Q: What are the target and the starting binder?

The target, DNA topoisomerase IV from Gilvibacter, possibly a single domain: MPYQTQISKLFFGLLAFAAISCKEQPKTCESFHQGIFEINRPADDYAVRIERKDSLQIETNLNTGVVTKAIVRWDNICNYQLEYIESTSEHAVNLIGKVLIVRIVSISGDSYTYEAVLRGTQTVTKGVITAVD

The 94-residue minibinder: MARRRRGRRRKLTKKDKEILERAKKILKKNEKSVVVDKKEAEEIIKKLEKNFGDYDSEEVLELVEDVEKTPPRQAAVGVLEDLASGKLPLKKKE

Backbone model:
């Protein structure tokens, strides 16, 4: 009986190691090219849902209901641009045609930290975007 | 003489002051989203205060309302920077 118990422990240990390795692969920037995301900053009373599919990003301000659409262009695996093309706000004229340049600077779990600058300006903003199921 | 001197600031109306305070609130909220530092936001605010009274109040109000309501706050900071720097083609007061 002891010999068989030792062999079973060895096989079980190998199986658990392989399963852990398969489940724990870190995300890359490519993992965020498509999907549903959120920005949620309760201290700022700011919540946005983002749907990113193909070359279109639809952003919904969850507090106001305003929907804004942008064309997504990936310059490389970690850098993208958003060209704003449409909004349900009647007063969005100053956003349409603007291009936001975005760089993913770090990834943690289902979230990425970004740096963004509106093309032609100098002020860089930073934030966190989280993938949601 | 009805000539307007470039170096003298136009007195802000009550309406202009209210709109300016809304723009400042947007910038201050974005300080917490790790805009590079507080000094940069303060520089934008100083430029806004310098130039704000030169623009048509209704056009600036529409801009600020769009920025307040629109989801991409990252773009909002850039639009306000453009306003502060005189880069937007907004109508000026007569």
């Amino acid at each position: 009986m002891p010999y068989q118990t030792q062999i079973s422990k060895l096989f079980f240990g190998l199986l658990a190691f392989a399963a852990i390795s398969c489940k724990e692969q870190p995300k890359t920037c490519e993992s965020f090219h498509q999907g549903i995301f959120e920005i949620n900053r309760p201290a700022d009373d700011y919540a946005v849902r983002i749907e990113r599919k193909d070359s279109l990003q639809i952003e919904t301000n969850l507090n106001t209901g305003v929907v804004t659409k942008a064309i997504v262009r990936w310059d490389n695996i970690c850098n993208y641009q958003l060209e704003y093309i449409e909004s349900t706000s009647e007063h969005a004229v100053n956003l349409i045609g603007k291009v936001l340049i975005v760089r993913i600077v770090s990834i943690s779990g289902d979230s990425y930290t970004y740096e963004a600058v509106l093309r032609g300006t100098q002020t860089v903003t930073k934030g966190v975007i989280t993938a949601v199921d | 003489m009805a000539r307007r001197r470039r170096g003298r600031r136009r007195k802000l109306t009550k309406k202009d002051k209210e709109i300016l305070e809304r723009a400042k609130k947007i910038l201050k909220k974005n300080e917490k989203s790790v805009v590079v530092d507080k000094k940069e936001a303060e520089e934008i605010i100083k430029k806004l205060e310098k130039n704000f009274g030169d623009y048509d109040s209704e056009e600036v109000l529409e801009l600020v309302e769009d920025v307040e309501k629109t989801p991409p706050r990252q773009a909002a900071v850039g639009v306000l920077e453009d306003l502060a720097s005189g880069k937007l083609p907004l109508k000026k007061k007569e």

Where do they meet?

A: Binder helix 4 lies against target L100, Y114, A116 and the stretch from T121 to T125. Helix 3 meets the target around H91 and N94, and the loop between these helices reaches target Y46 and Y84. All structures and outcomes here are computed, with no experimental check.

Q: What does the binder mutation G7R do?

A: Predicted binding is about the same. Neither residue makes lasting contact with the target from this loop, and the start remains the current lead.

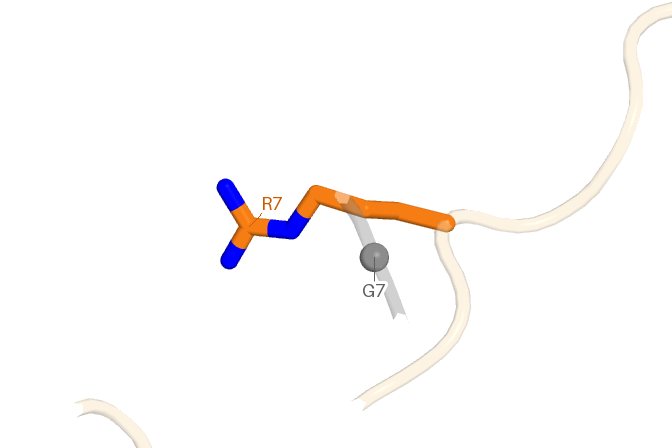
G7R, with the old residue gray and the new orange; target residues, blue elsewhere, are too distant to appear. Dashes in these pictures mark polar contacts in a single prediction; the text counts only contacts that most of the models share.

Q: And V35T in a loop, with D66H in helix 3?

A: The pair is expected to hurt. V35 rests on target T125, while D66 hydrogen-bonds to the backbone of target H91 and A92. Histidine may fit poorly there, but the mutant cannot be placed reliably, and either mutation could be responsible.

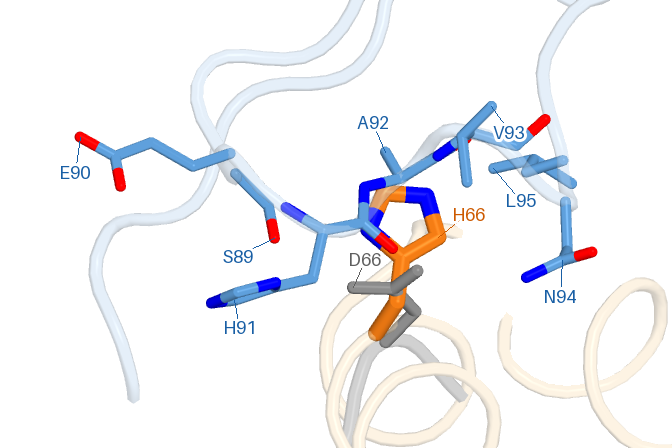
D66H overlaid on the earlier pose, beside target S89 through L95.

Q: What about A75G and E81L, both in helix 4?

A: Predicted binding is weaker, with no dependable pose. A75 only grazes target Y84, L95, L100 and L118, whereas E81 hydrogen-bonds to target Q122 and T123. Leucine's side chain cannot make those bonds, and glycine may also loosen the helix.

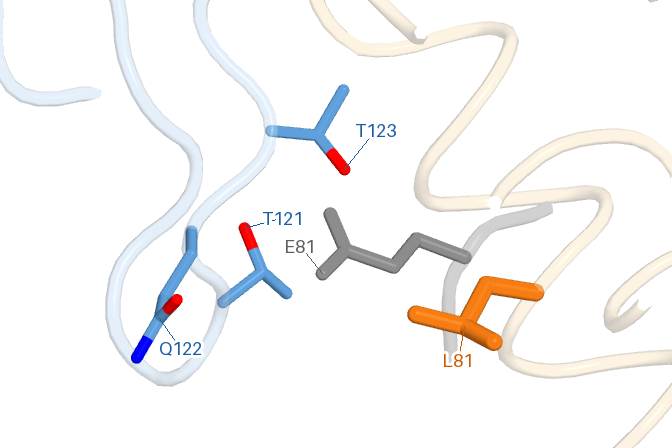
E81L with target T121, Q122 and T123.

Q: How does E62A in helix 3 fare with G78E in helix 4?

A: The combination is computed to be unfavorable. E62 brushes target H91, and G78 lies just within reach of target L118 and T121. The new contacts are uncertain, though glutamate may lack room at position 78.

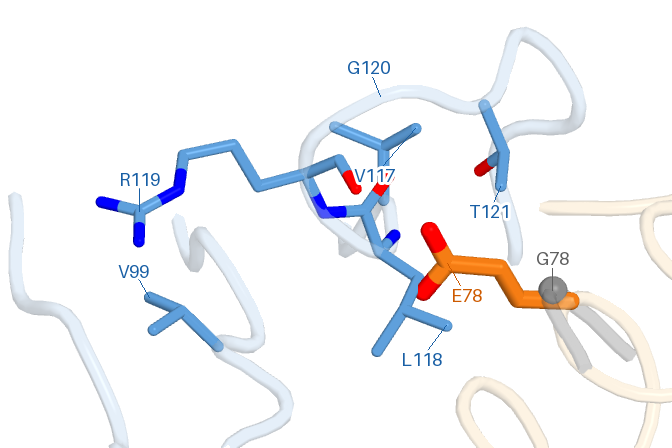
G78E overlaid on the earlier pose, near target V99, L118 and T121.

Q: And G78S alone?

A: This mutant is expected to be a weaker binder, and it has no settled position on the target. Since even serine is costly, the helix probably needs glycine to approach target L118 and T121 closely.

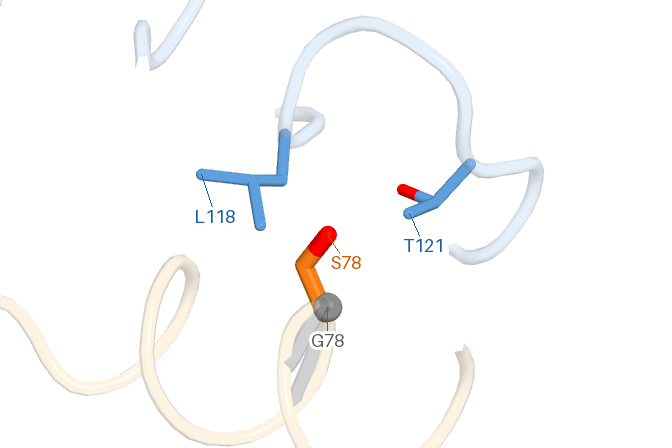
G78S overlaid on the earlier pose, with target L118 and T121.

Q: What if V77A accompanies G78A?

A: The modelled interface deteriorates, leaving no reliable pose. V77 sits against target T123 and T125, so alanine might leave a gap there while crowding position 78. The two effects cannot be separated.

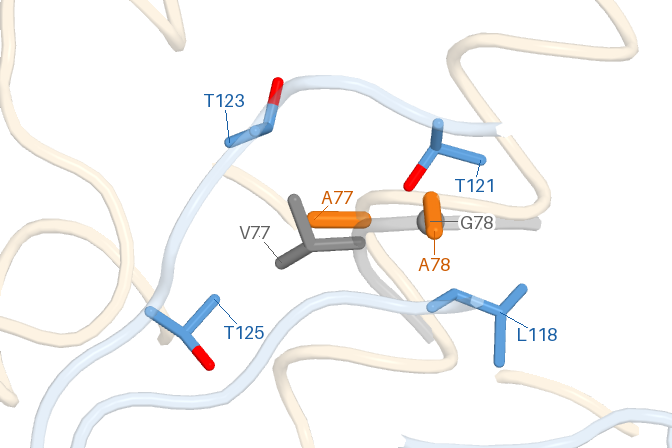
V77A and G78A overlaid on the earlier pose, with target L118, T121, T123 and T125.

Q: What comes of E65R in helix 3, plus E81F?

A: Together they are expected to hurt. E65 has only a glancing contact with target H91, so losing E81's hydrogen bonds seems the likelier cause, although the mutant's placement is too uncertain to tell.

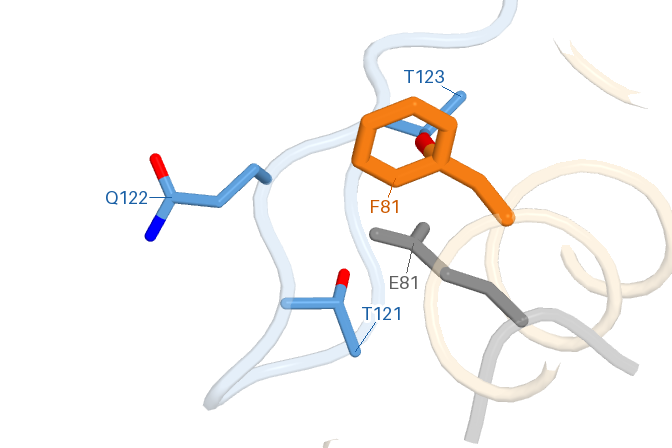
E81F beside target T121, Q122 and T123.

Q: And A75L with D82L, in helix 4?

A: Predicted binding is far stronger, and this mutant becomes the current lead. L75 presses against target Y84, L95 and K98, where alanine hardly reaches. L82 gives up aspartate's salt bridge to target K98 and instead nestles against K98, L118 and T121. Both leucines plausibly bury a largely nonpolar patch, though neither can be credited alone. Elsewhere, binder D37 gains a salt bridge to target K126.

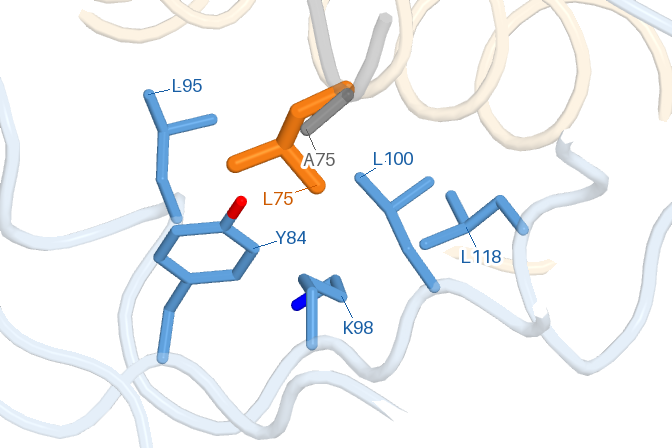
A75L among target Y84, L95, K98, L100 and L118.

Q: From there, what do Q74R and L82D do in the same helix?

A: The modelled interface deteriorates sharply. Q74 hydrogen-bonds to target Y114 and the backbone of K126; arginine trades these bonds for a salt bridge to target E59. D82 regains its bridge to target K98 but loses leucine's packing. The charge pairs apparently cannot repay those losses.

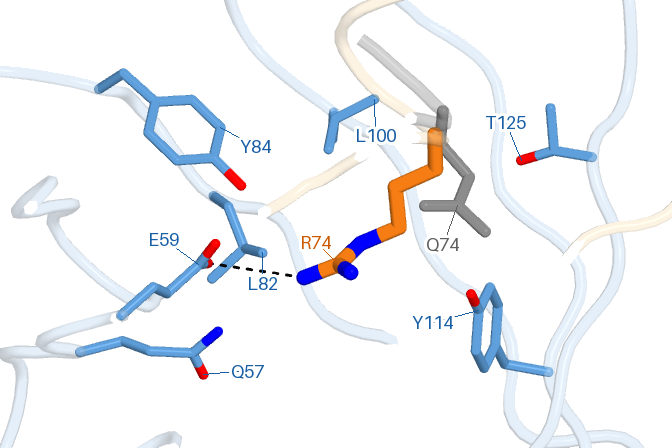
Q74R with target E59, L100, Y114 and T125.

Q: How about D66P and K69T in helix 3?

A: They are computed to be highly unfavorable. P66 touches target H91, A92 and L95 but lacks aspartate's hydrogen bond to N94. T69 exchanges lysine's contacts with target H91 for bonds from its own backbone to target N61 and T64. Proline may also distort the helix.

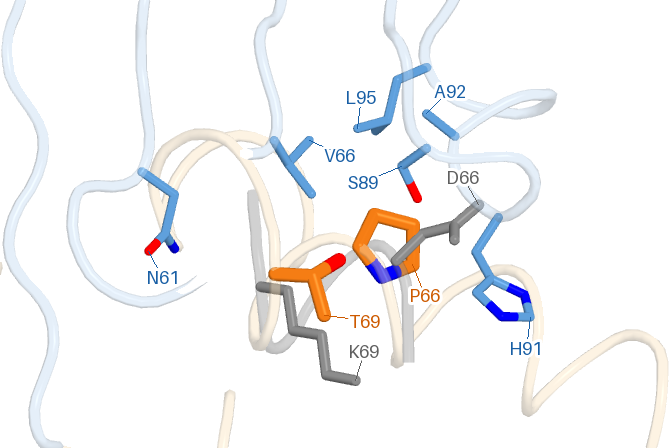
D66P and K69T near target N61, H91 and L95, with the old binder overlaid on the new pose.

Q: And L75P with V77R?

A: Predicted binding is far weaker, and no trustworthy pose emerges. Proline removes the leucine that covers target Y84 and L95 and may disturb helix 4, while arginine may be too bulky where V77 meets target T125.

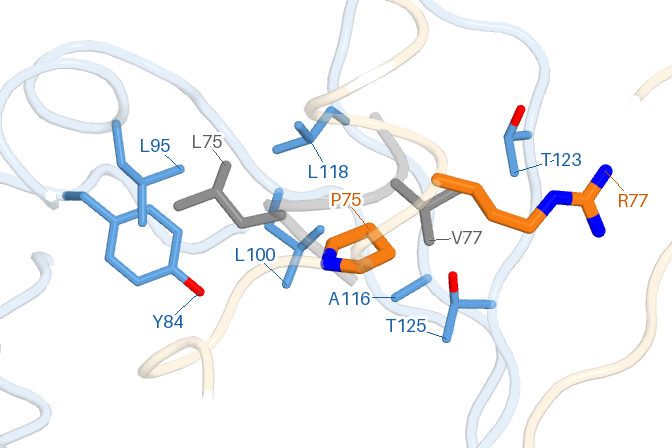
L75P and V77R with target Y84, L95, T123 and T125.

Q: What happens with L63H and K69N in helix 3?

A: This is expected to be a much weaker binder. L63 lies against target N94, which histidine scarcely reaches. N69 still touches target H91 but lacks lysine's hydrogen bond. A looser hold by helix 3 could explain the result.

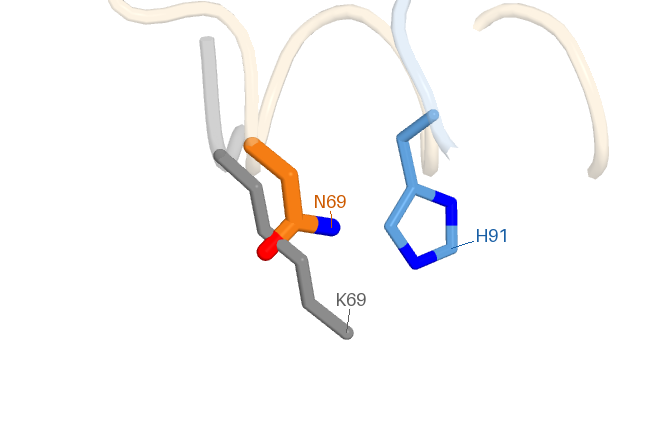
K69N next to target H91.

Q: What about V35M, with V79Q in helix 4?

A: Predicted binding is essentially unchanged, so the current lead stays. Position 35 loses its packing on target T125 and its backbone bond to K126, and position 79 eases off target L95. Binder V34 takes over both of V35's contacts, suggesting that the loop compensates by sliding.

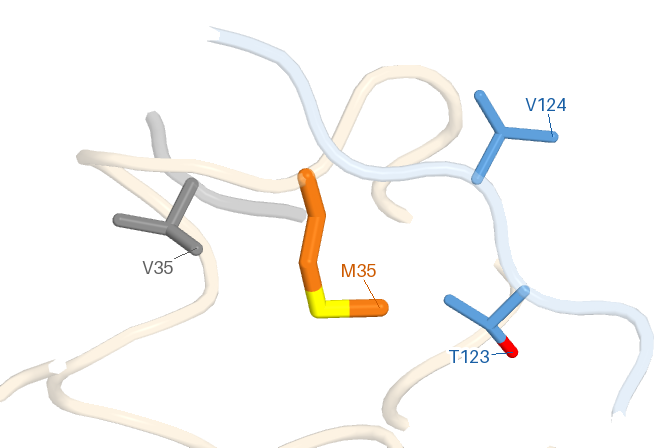
V35M near target T123 and V124, with the old binder overlaid on the new pose.

Q: And D66L by itself?

A: It is expected to hurt. Leucine contacts target H91, A92 and L95 but forfeits the hydrogen bond to N94. This spot seems to value polar bonding above extra nonpolar contact, though contacts elsewhere shift too.

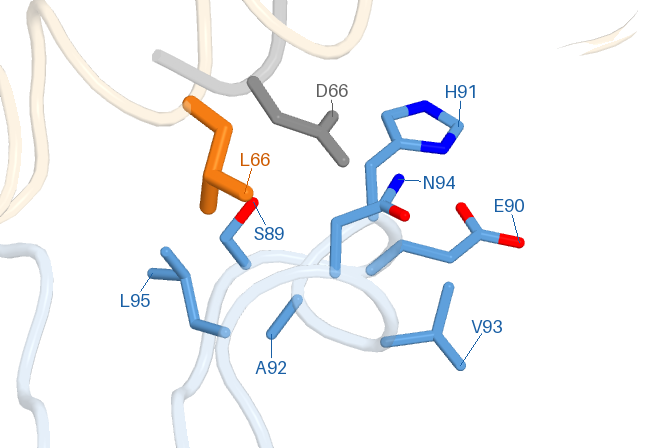
D66L alongside target S89 through L95.

Q: How does V67F in helix 3 do with E81R?

A: The modelled interface deteriorates badly, with no clear docking position. V67 only skims target L95, and phenylalanine may not fit. Arginine, a hydrogen-bond donor, is unlikely to replace E81 as an acceptor for the backbone of target Q122 and T123.

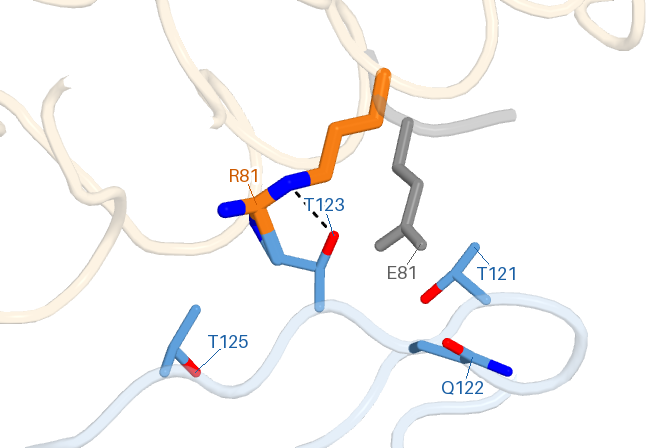
E81R with target T121, Q122, T123 and T125.

Q: What about the loop mutation V34G with K69E?

A: The pair is computed to be favorable, and both join the current lead. Position 34 is marginally in contact with target K126 before and after. E69 swaps lysine's contacts with target H91 for a hydrogen bond to S89 and, through its own backbone, one to N61. Meanwhile, binder E65 bonds to target H91. Helix 3 may sit better, but glycine's flexibility could also contribute.

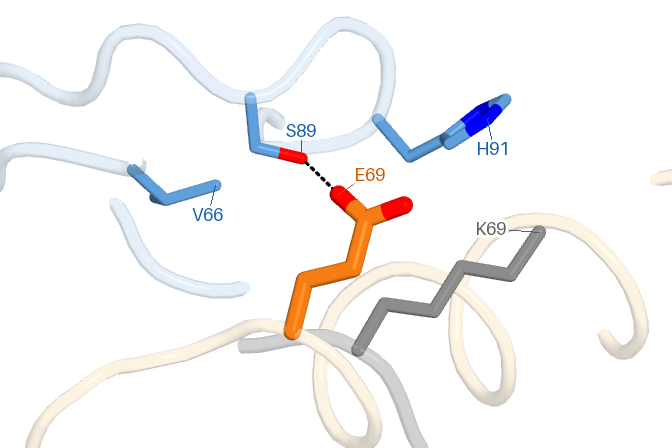
K69E with target V66, S89 and H91.

Q: And P72S, in the loop before helix 4?

A: It is expected to help and is carried forward. Proline leans on target E59 and Y84, whereas serine only brushes those residues, Y46 and L100. The contacts do not explain the gain.

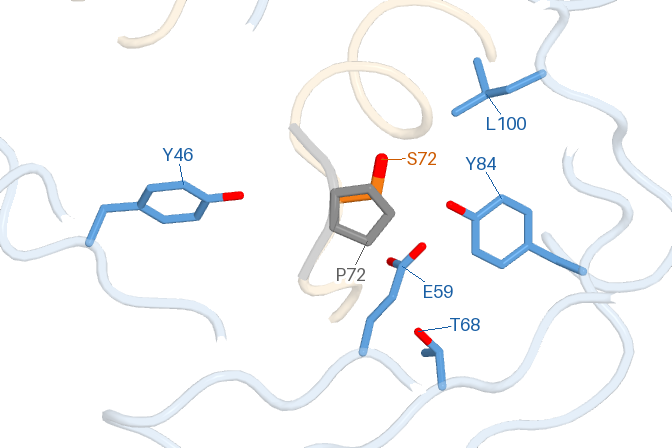
P72S among target Y46, E59, T68, Y84 and L100.

Q: What does E62D do?

A: Predicted binding holds about level, so the current lead is kept. Glutamate skims target V93 and N94, while aspartate settles against H91. Binder D66 and T70 lose packing on target A92 and L95, respectively, perhaps offsetting that contact.

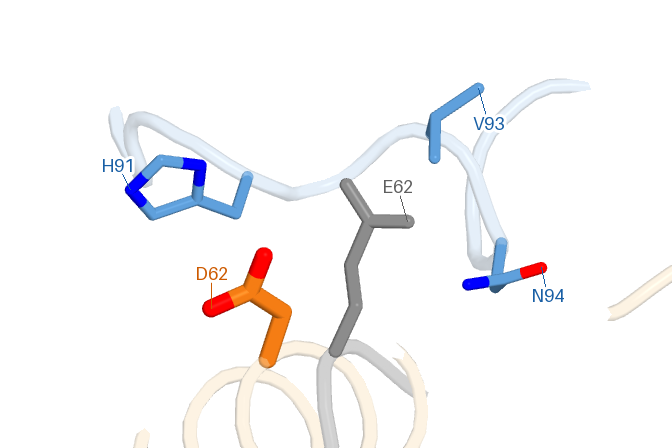
E62D with target H91, V93 and N94.

Q: Which design is best overall?

A: The one carrying V34G, K69E, P72S, A75L and D82L, whose predicted binding is far stronger than the start's and whose interface is confidently modelled: MARRRRGRRRKLTKKDKEILERAKKILKKNEKSGVVDKKEAEEIIKKLEKNFGDYDSEEVLELVEDVEETPSRQLAVGVLELLASGKLPLKKKE

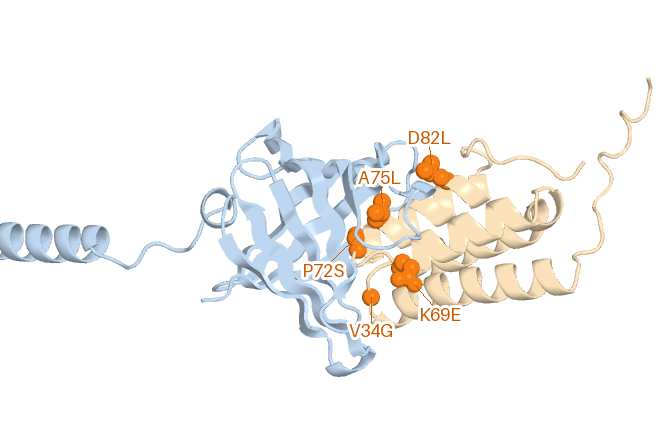
The final complex, with the target pale blue, the binder pale orange and side chains that differ from the start as orange spheres.

Q: What does this target want from a binder?

A: The predictions favor leucines at binder positions 75 and 82, covering target Y84, L95, K98 and L118, with glycine at 78 between them. Around this core they favor hydrogen-bonding side chains: D66 for target N94, Q74 for target Y114, and E81 for target Q122 and T123. Binder V35, L63, P71 and V77 add nonpolar packing. Serine is preferred to proline at 72, and G34 and E69 are favored as a pair.

They argue against adding a side chain at 78, making 66 or 81 nonpolar, putting proline at 66 or 75, and placing arginine at 74, 77 or 81. Among these warnings, only G78S and D66L stand alone; the rest come from paired mutations and are less certain.